# Substitutions in a minibinder against a DjlA domain protein

The target is a co-chaperone DjlA N-terminal domain-containing protein from Burkholderiales.

Target sequence: MTIDQGDVMTRQHVLTLMACMLSTAHVDGVTPQELALMKTFYEQSGVAGLPPFADDEGVYGDHSALAAQSASDVAFAEQLVLMSFMTAYADGHLTDGERTHVMAIAAKAGLSNERTNELLLHVKDTLIGSLAMLPDAESVAMVAKGL

Starting binder: MKKLTKKQKIEFHKKVVDELDDFLVEFFAEIFIKGGYGSNSISIEELLDIIGEKFKKILKEIEEELQ

Folding the sequences together gives this model.
Amino acid sequence: MTIDQGDVMTRQHVLTLMACMLSTAHVDGVTPQELALMKTFYEQSGVAGLPPFADDEGVYGDHSALAAQSASDVAFAEQLVLMSFMTAYADGHLTDGERTHVMAIAAKAGLSNERTNELLLHVKDTLIGSLAMLPDAESVAMVAKGL
Amino acid sequence: MKKLTKKQKIEFHKKVVDELDDFLVEFFAEIFIKGGYGSNSISIEELLDIIGEKFKKILKEIEEELQ
Repeated sequence: MTIDQGDVMTRQHVLTLMACMLSTAHVDGVTPQELALMKTFYEQSGVAGLPPFADDEGVYGDHSALAAQSASDVAFAEQLVLMSFMTAYADGHLTDGERTHVMAIAAKAGLSNERTNELLLHVKDTLIGSLAMLPDAESVAMVAKGL
Repeated sequence: MKKLTKKQKIEFHKKVVDELDDFLVEFFAEIFIKGGYGSNSISIEELLDIIGEKFKKILKEIEEELQ
């Protein structure tokens, strides 16, 4: 029985995500919680032939070259960029360094700066829109400042 | 429906920041295990919807806990 690796996740997809997400996490320093998240993702991917999890993105490949290889699959390229932004938000703040780093990944993956900024705005709008359900405007403003 | 006190607003902010890691762990586990990549992948719009629903649930739970 062959698992549907091309339709769910391939070895190449997992290596690319790990390389890009870890390089993003390392921009301003990686936390134990970010490592645990990536380890869980990696070990639960269900993909055969993966190297053991490591905190060194180089184990998975050069993130810039892997991102460039993703340019042939726009859907995956956009997922890669979104997941990189979500990794950067793990501590509640997207720093300028992290944003610049993800913009570079997105460019290698064939996304325009305009499309990448649109994806980031969609993430922010989604998080901020969820805050609008709360009755206390001051609490909303405090959380929104970090986004 | 009640306004939070100043002390509760500080606690709310702290809990939201602390829960973002847990939110991301749950999100990644659901999407990367269940979703898919490439031709059968979950769309960006669907990913954003899932992000919003999970974040709203966490915010509501934290607010209710503080009330």

Every structure and outcome here is a computed prediction, with nothing measured in a laboratory.

## Step 1

What happens when the binder takes arginine in place of Lys2 and, on its first helix, aspartate in place of Val17 and glutamate in place of Leu20? The set is predicted to destabilize the complex, so the starting design remains the parent, the best so far. Leu20 rests against target Gly92, and Val17 grazes target Asp91. The variant cannot be placed reliably, but two new acids near Asp91 could be repelled.

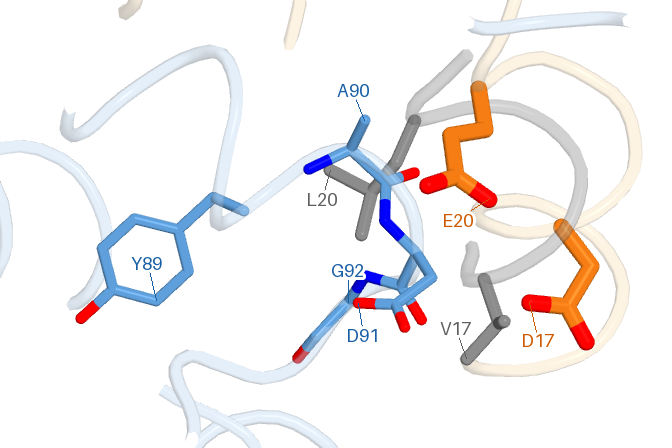
Glutamate in place of Leu20 and aspartate in place of Val17, overlaid on the parent's pose near target Asp91 and Gly92, with old side chains gray, new ones orange and target residues blue. Dashes in these pictures mark polar contacts in a single prediction; a bond that most other predictions lack is treated as absent in the text.

## Step 2

How about aspartate in place of Gly36, in the connecting loop, with valine in place of Ile44, on the second helix? Predicted stability is about the same, and the parent stays. Gly36 hydrogen-bonds through its backbone to target Gln79, while Ile44 meets target Glu78 and Gln79. Whether these contacts survive is unclear, since the variant's position is uncertain.

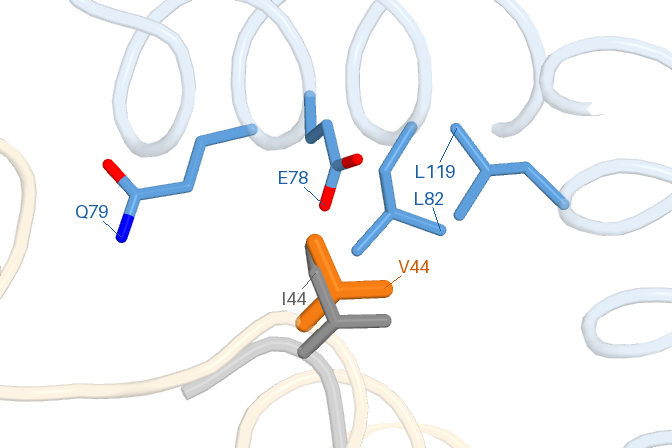
Valine in place of Ile44, near target Glu78, Gln79, Leu82 and Leu119.

## Step 3

What does histidine in place of Leu48 do on the second helix? It is predicted to destabilize the complex and is dropped. Leucine lies against target His122 and Val123. No dependable structure emerges for histidine, but a polar ring probably suits this patch less than a hydrocarbon side chain does.

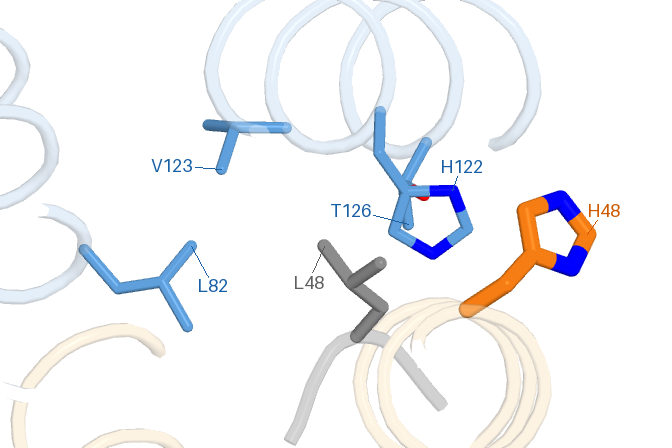
Histidine in place of Leu48, near target His122 and Val123.

## Step 4

What if the loop carries phenylalanine in place of Tyr37 and tyrosine in place of Asn40? Little change in stability is predicted, and neither is kept. Tyr37 touches target Met9, His13, Leu17, Phe76 and Gln79, whereas phenylalanine meets Leu17, Phe41 and Met83. Both binder positions lose hydrogen bonds to target Asp7, which the new hydrophobic contacts may offset.

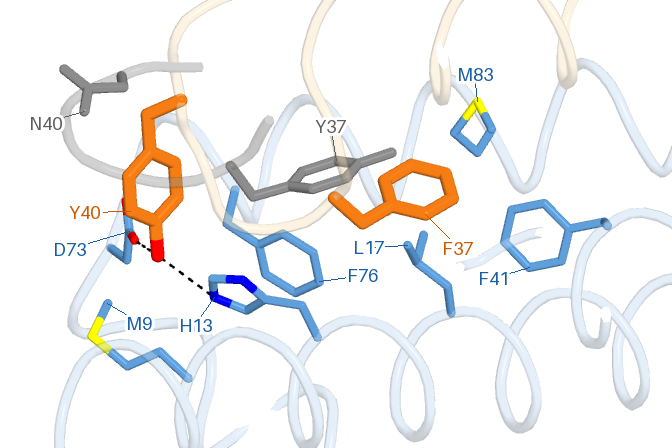
Phenylalanine in place of Tyr37 and tyrosine in place of Asn40, with the parent overlaid on the new pose near target Leu17, Phe41 and Met83.

## Step 5

And arginine in place of Asp21, on the first helix, with glutamine in place of Leu48? This pair is predicted to destabilize the complex, so the parent stands. Asp21 lies against target Gln33, and the new contacts are unresolved. A second polar replacement for Leu48 fits a hydrophobic preference there, although the charge reversal could also contribute.

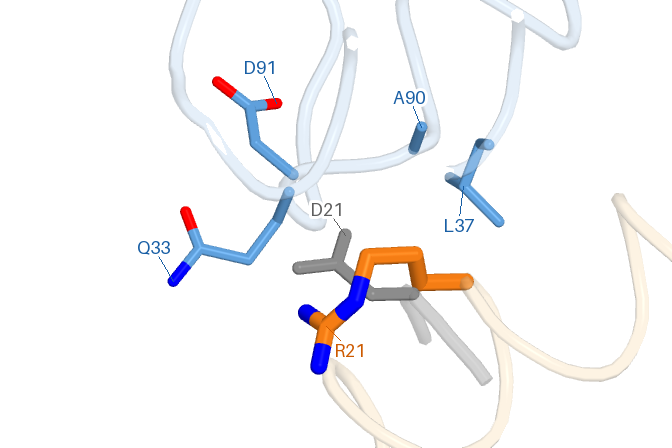
Arginine in place of Asp21, near target Gln33, Leu37, Ala90 and Asp91.

## Step 6

What follows from arginine in place of Lys9 and alanine in place of Glu63, one on each helix? Together they are predicted to stabilize the complex, and both enter the parent. Lysine's salt bridges to target Asp136 and Glu138 give way to arginine lying along Glu138, Ser139 and Met142. Alanine gives up only marginal contacts. Binder Met1 and Lys3 now reach target Met133 and Asp136, so a shifted fit may outweigh the contacts lost here and elsewhere on the first helix.

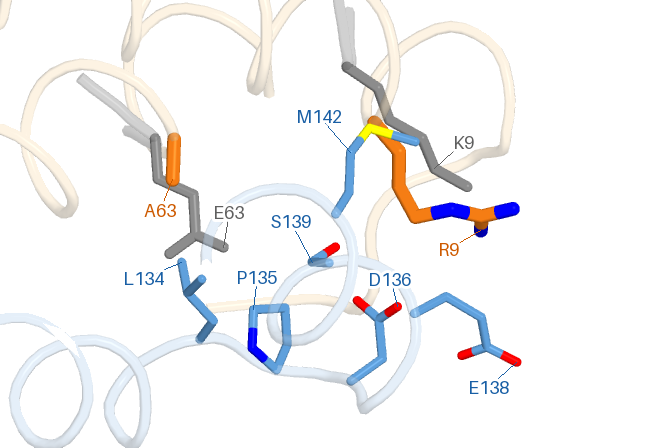
Arginine in place of Lys9 and alanine in place of Glu63, near target Pro135, Asp136, Glu138 and Met142.

## Step 7

How does the design fare with lysine in place of Phe27, on the first helix, and aspartate in place of Gly38, in the loop? The pair is predicted to destabilize the complex greatly and is discarded. Phe27 covers target Leu82 and Met83, while Gly38 sits near target Asp73. Burying one charge and setting another beside an acid could both be costly, though no reliable structure shows this.

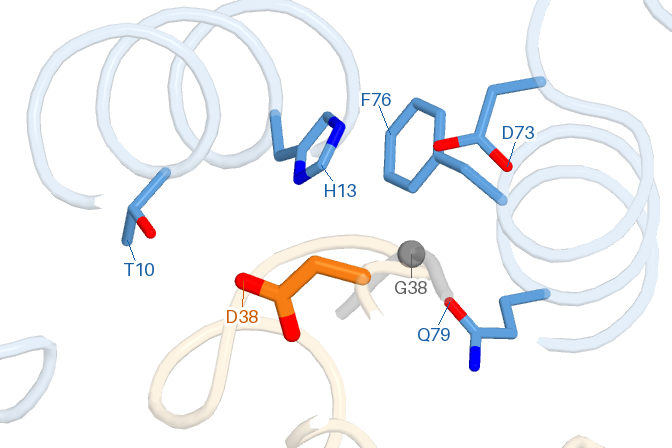
Aspartate in place of Gly38, overlaid on the parent's pose near target Asp73, Phe76 and Gln79.

## Step 8

What about tyrosine in place of Phe28 and lysine in place of Ile31, on the first helix, with methionine in place of Ile42 in the loop? These are predicted to destabilize the complex, and none is kept. Phe28 nestles among target Met21, Leu37, Met83 and Met86, and Ile31 also touches Met83. The variant's arrangement is uncertain, but this oily surface probably disfavors a hydroxyl or a charge.

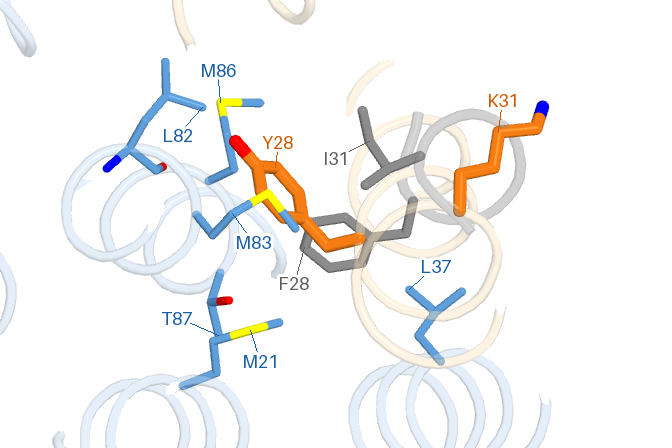
Tyrosine in place of Phe28 and lysine in place of Ile31, overlaid on the parent's pose near target Met21, Met83 and Met86.

## Step 9

What comes of leucine in place of Phe27 with asparagine in place of Lys56, on the second helix? They are predicted to destabilize the complex, leaving the parent unchanged. Leucine may cover target Leu82 and Met83 less fully than the ring, or asparagine may miss lysine's contact with target Ser130. Without a trustworthy structure, both remain possible.

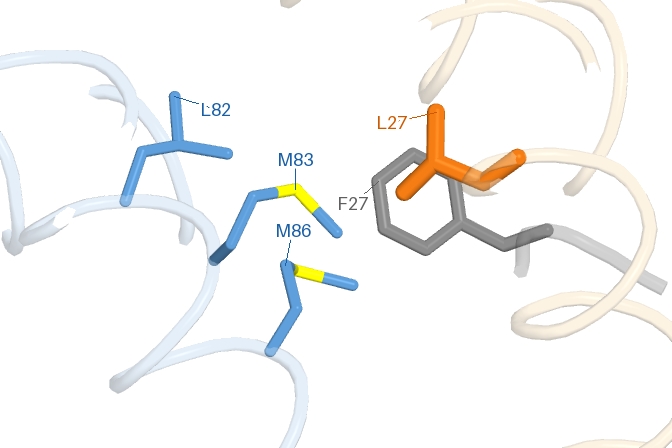
Leucine in place of Phe27, near target Leu82, Met83 and Met86.

## Step 10

How about valine in place of Ile10, on the first helix, with serine in place of Lys56? Predicted stability holds roughly level, and the parent stays. Either residue at position 10 only brushes target Met142, and serine replaces lysine's contact with target Ser130 by a hydrogen bond. Lysine thus seems dispensable, which points tentatively to the loss of Phe27 in step 9.

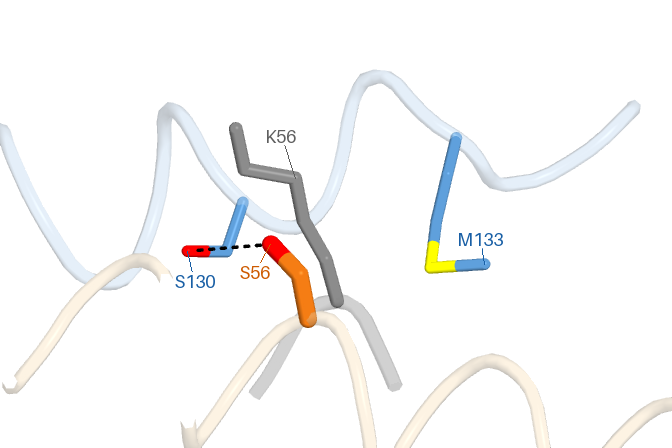
Serine in place of Lys56, near target Ser130 and Met133.

## Step 11

What does tyrosine in place of Phe55 do on the second helix? This single substitution is predicted to stabilize the complex and is carried forward. Both rings contact target Leu127, Ser130 and Leu131, so the local contacts do not explain the hydroxyl's benefit. A new backbone hydrogen bond from binder Leu4 to target Asp136 suggests a wider adjustment.

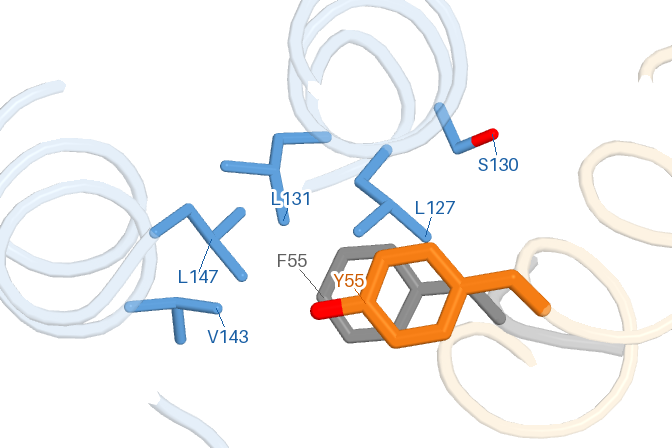
Tyrosine in place of Phe55, near target Leu127, Ser130 and Leu131.

## Step 12

And leucine in place of Val25, on the first helix, with isoleucine in place of Tyr37? The pair is predicted to stabilize the complex, giving a new parent. Leu25 keeps valine's contact with target Leu37 but not Thr40. Ile37 leaves target His13, keeps Leu17 and Phe76, and adds Met9, Gln79 and Met83. A branched hydrocarbon may fit this largely nonpolar patch better, though neither substitution is tested alone.

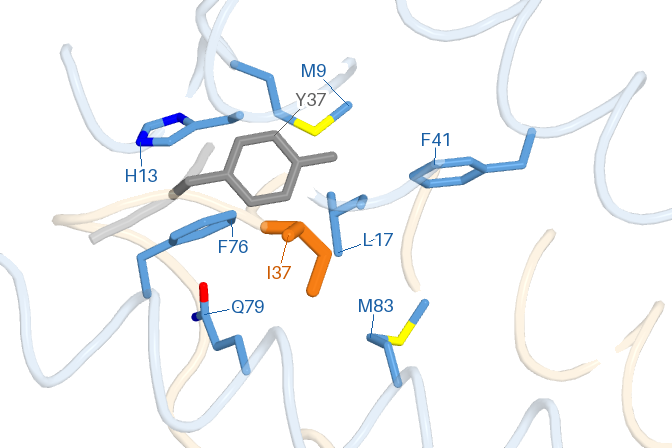
Isoleucine in place of Tyr37, near target Met9, Leu17, Phe76 and Met83.

## Step 13

What happens in the loop with glycine in place of Ser39? The complex is predicted to be about as stable, and serine stays. Both residues only skim the target, so there seems little to lose, although binder Ile37 slips away from target Leu17.

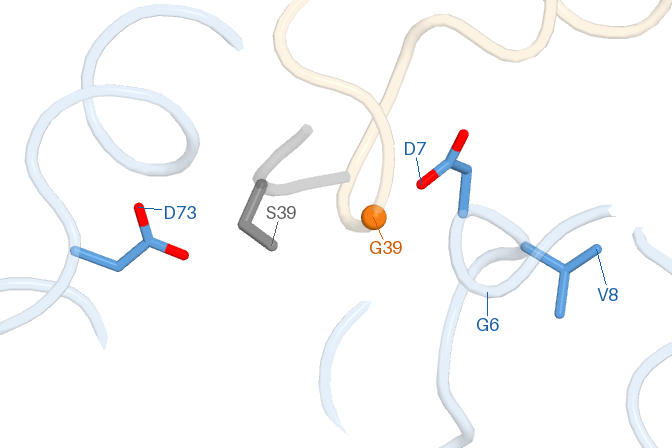
Glycine in place of Ser39, near target Asp7 and Asp73.

## Step 14

What if the binder has lysine in place of His13, valine in place of Gly38 and methionine in place of Ile51, spanning both helices and the loop? The trio is predicted to destabilize the complex and is set aside. Methionine adds target Val123 and Leu127 to its neighbors, but lysine loses target Val143, and valine loses glycine's backbone hydrogen bond to target Gln79. The loop may need glycine's flexibility, which would also fit step 7.

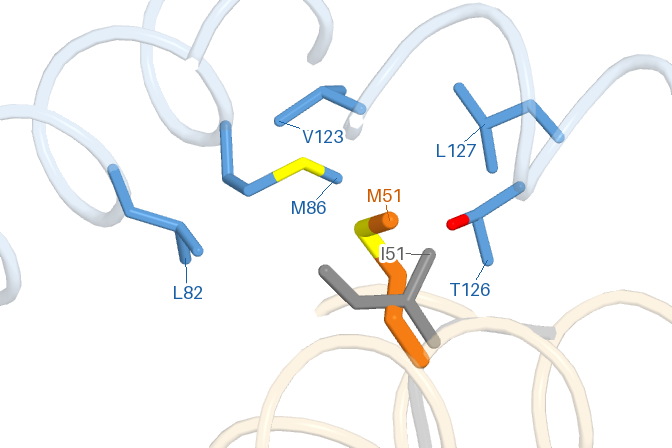
Methionine in place of Ile51, near target Met86, Val123, Thr126 and Leu127.

## Step 15

How about asparagine in place of His13, tyrosine in place of Asn40 and phenylalanine in place of Tyr55? Together they are predicted to destabilize the complex, so the parent stands. Tyr40 gains contact with target Asp7, but Asn13 loses target Val143 and Phe55 loses target Ser130. Undoing step 11 probably contributes, as may binder Asp21 approaching the like charge of target Glu34.

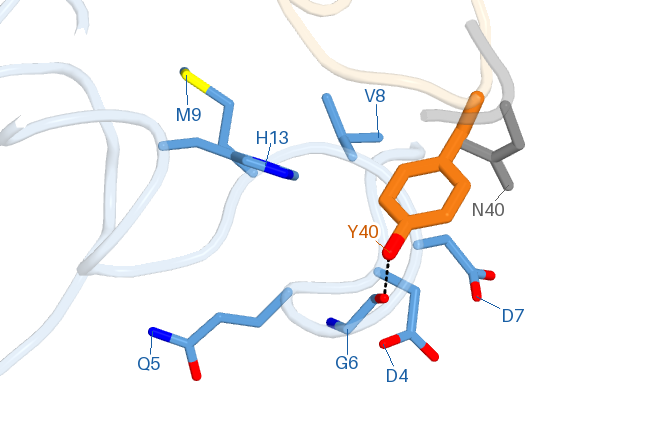
Tyrosine in place of Asn40, near target Gly6 and Asp7.

## Step 16

What follows from valine in place of Phe12, threonine in place of Asn40 and leucine in place of Gly52? They are predicted to destabilize the complex severely and are dropped. Phe12, on the first helix, spans target Leu134 and Val143, while the backbone of Gly52, on the second, hydrogen-bonds to target Ser130. The new geometry is unresolved, but valine may leave a gap and leucine may crowd a close approach.

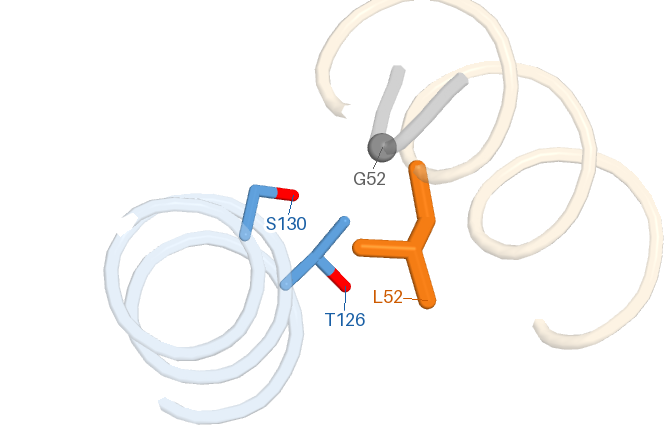
Leucine in place of Gly52, near target Thr126 and Ser130.

## Step 17

And lysine in place of Leu47 with phenylalanine in place of Tyr55, both on the second helix? This pair is predicted to destabilize the complex greatly, and neither is kept. Leu47 leans on target Gln79 and Leu82. Although the variant cannot be positioned with certainty, a charge against Leu82 plausibly compounds the loss of tyrosine.

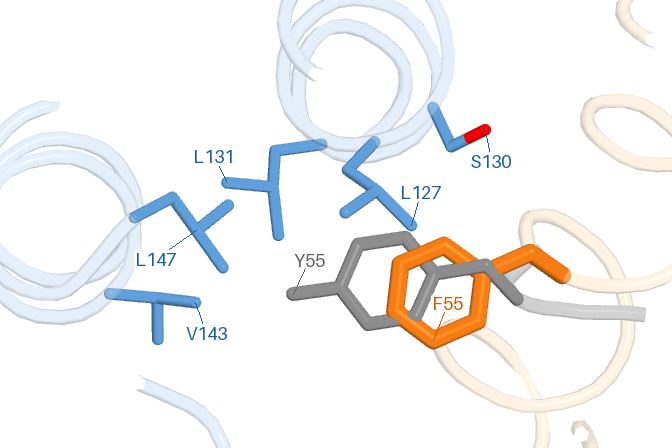
Phenylalanine in place of Tyr55, near target Leu127, Ser130 and Leu131.

## Step 18

What if the first helix takes methionine in place of Leu20, isoleucine in place of Leu24 and leucine in place of Phe32? The set is predicted to stabilize the complex greatly, and all three join the parent. Met20 reaches beyond target Gly92 to Tyr89 and Ala90. Ile24 keeps target Leu37, Met86 and Ala90, and Leu32 trades target Ser45 for Phe41. New backbone hydrogen bonds link binder Asp21 to target Ala90, and binder Gly36 and Ser39 to target Gln79. Reshaping this hydrophobic face may seat it more snugly, though no single substitution can take the credit.

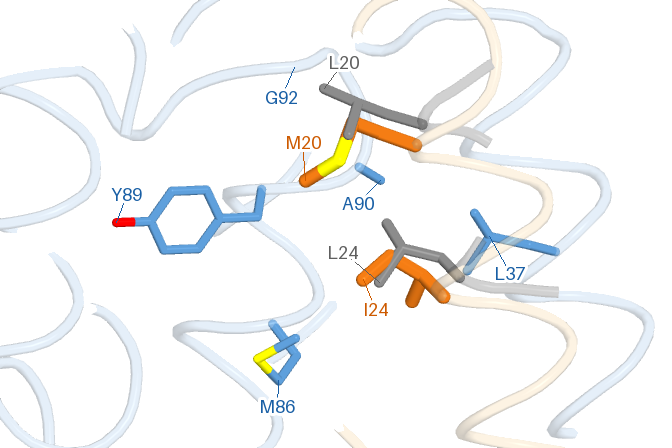
Isoleucine in place of Leu24 and methionine in place of Leu20, near target Met86, Tyr89 and Ala90.

## Step 19

What comes of proline in place of Asp21, tyrosine in place of Ile37 and phenylalanine in place of Tyr55? They are predicted to destabilize the complex, and the parent stays. Proline, which has no amide hydrogen, loses the backbone bond to target Ala90. Tyr37 exchanges target Met83 for Phe76, and binder Gly36 and Ser39 lose their bonds to target Gln79. Any of these could matter, as could the missing hydroxyl at position 55.

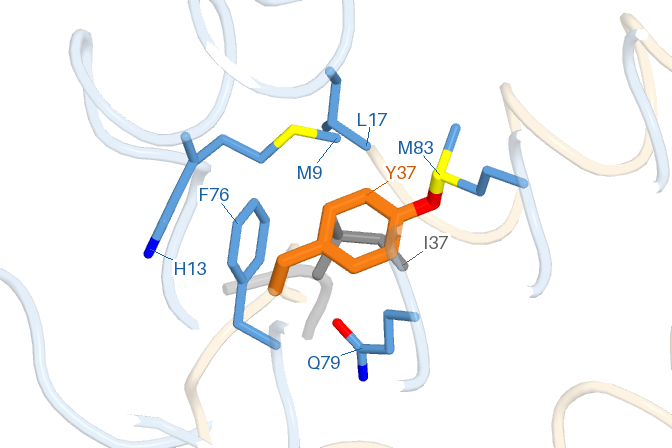
Tyrosine in place of Ile37, near target Met9, Phe76, Gln79 and Met83.

## What this target wants

The best design comes from step 18 and is predicted to form a far more stable complex than the starting binder. It carries Arg9, Met20, Ile24, Leu25, Leu32, Ile37, Tyr55 and Ala63.

Final binder: MKKLTKKQRIEFHKKVVDEMDDFILEFFAEILIKGGIGSNSISIEELLDIIGEKYKKILKEIAEELQ

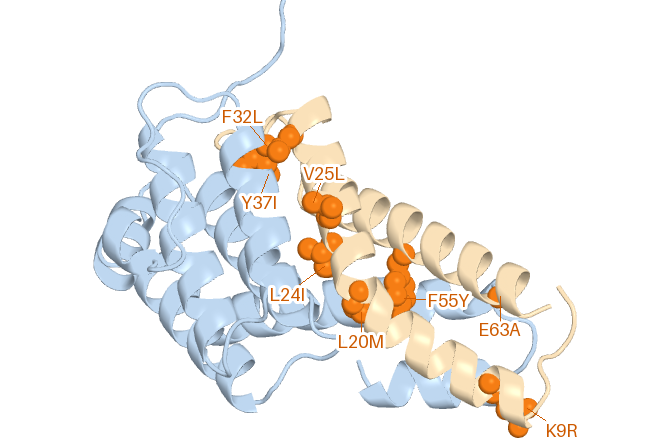
The whole final complex, with the target pale blue, the binder pale orange and side chains that differ from the start as orange spheres.

The predictions favor a hydrophobic face across both binder helices. On the first, that means Phe12 against target Leu134 and Val143, Met20 and Ile24 around target Ala90, Phe27 and Phe28 over target Met86 and Met83, and Leu32 beside target Phe41. On the second, it means Leu47 against target Leu82, Leu48 against target His122 and Val123, and Tyr55 along target Leu127, Ser130 and Leu131. In the loop, they favor a branched Ile37 and a backbone able to hydrogen-bond to target Gln79.

They disfavor charged or polar side chains at binder positions 20, 27, 28, 31, 47 and 48, larger residues at Gly38 and Gly52, and proline at position 21. The preferences for Leu48 and Tyr55 rest on single substitutions, while the others are inferred from combinations.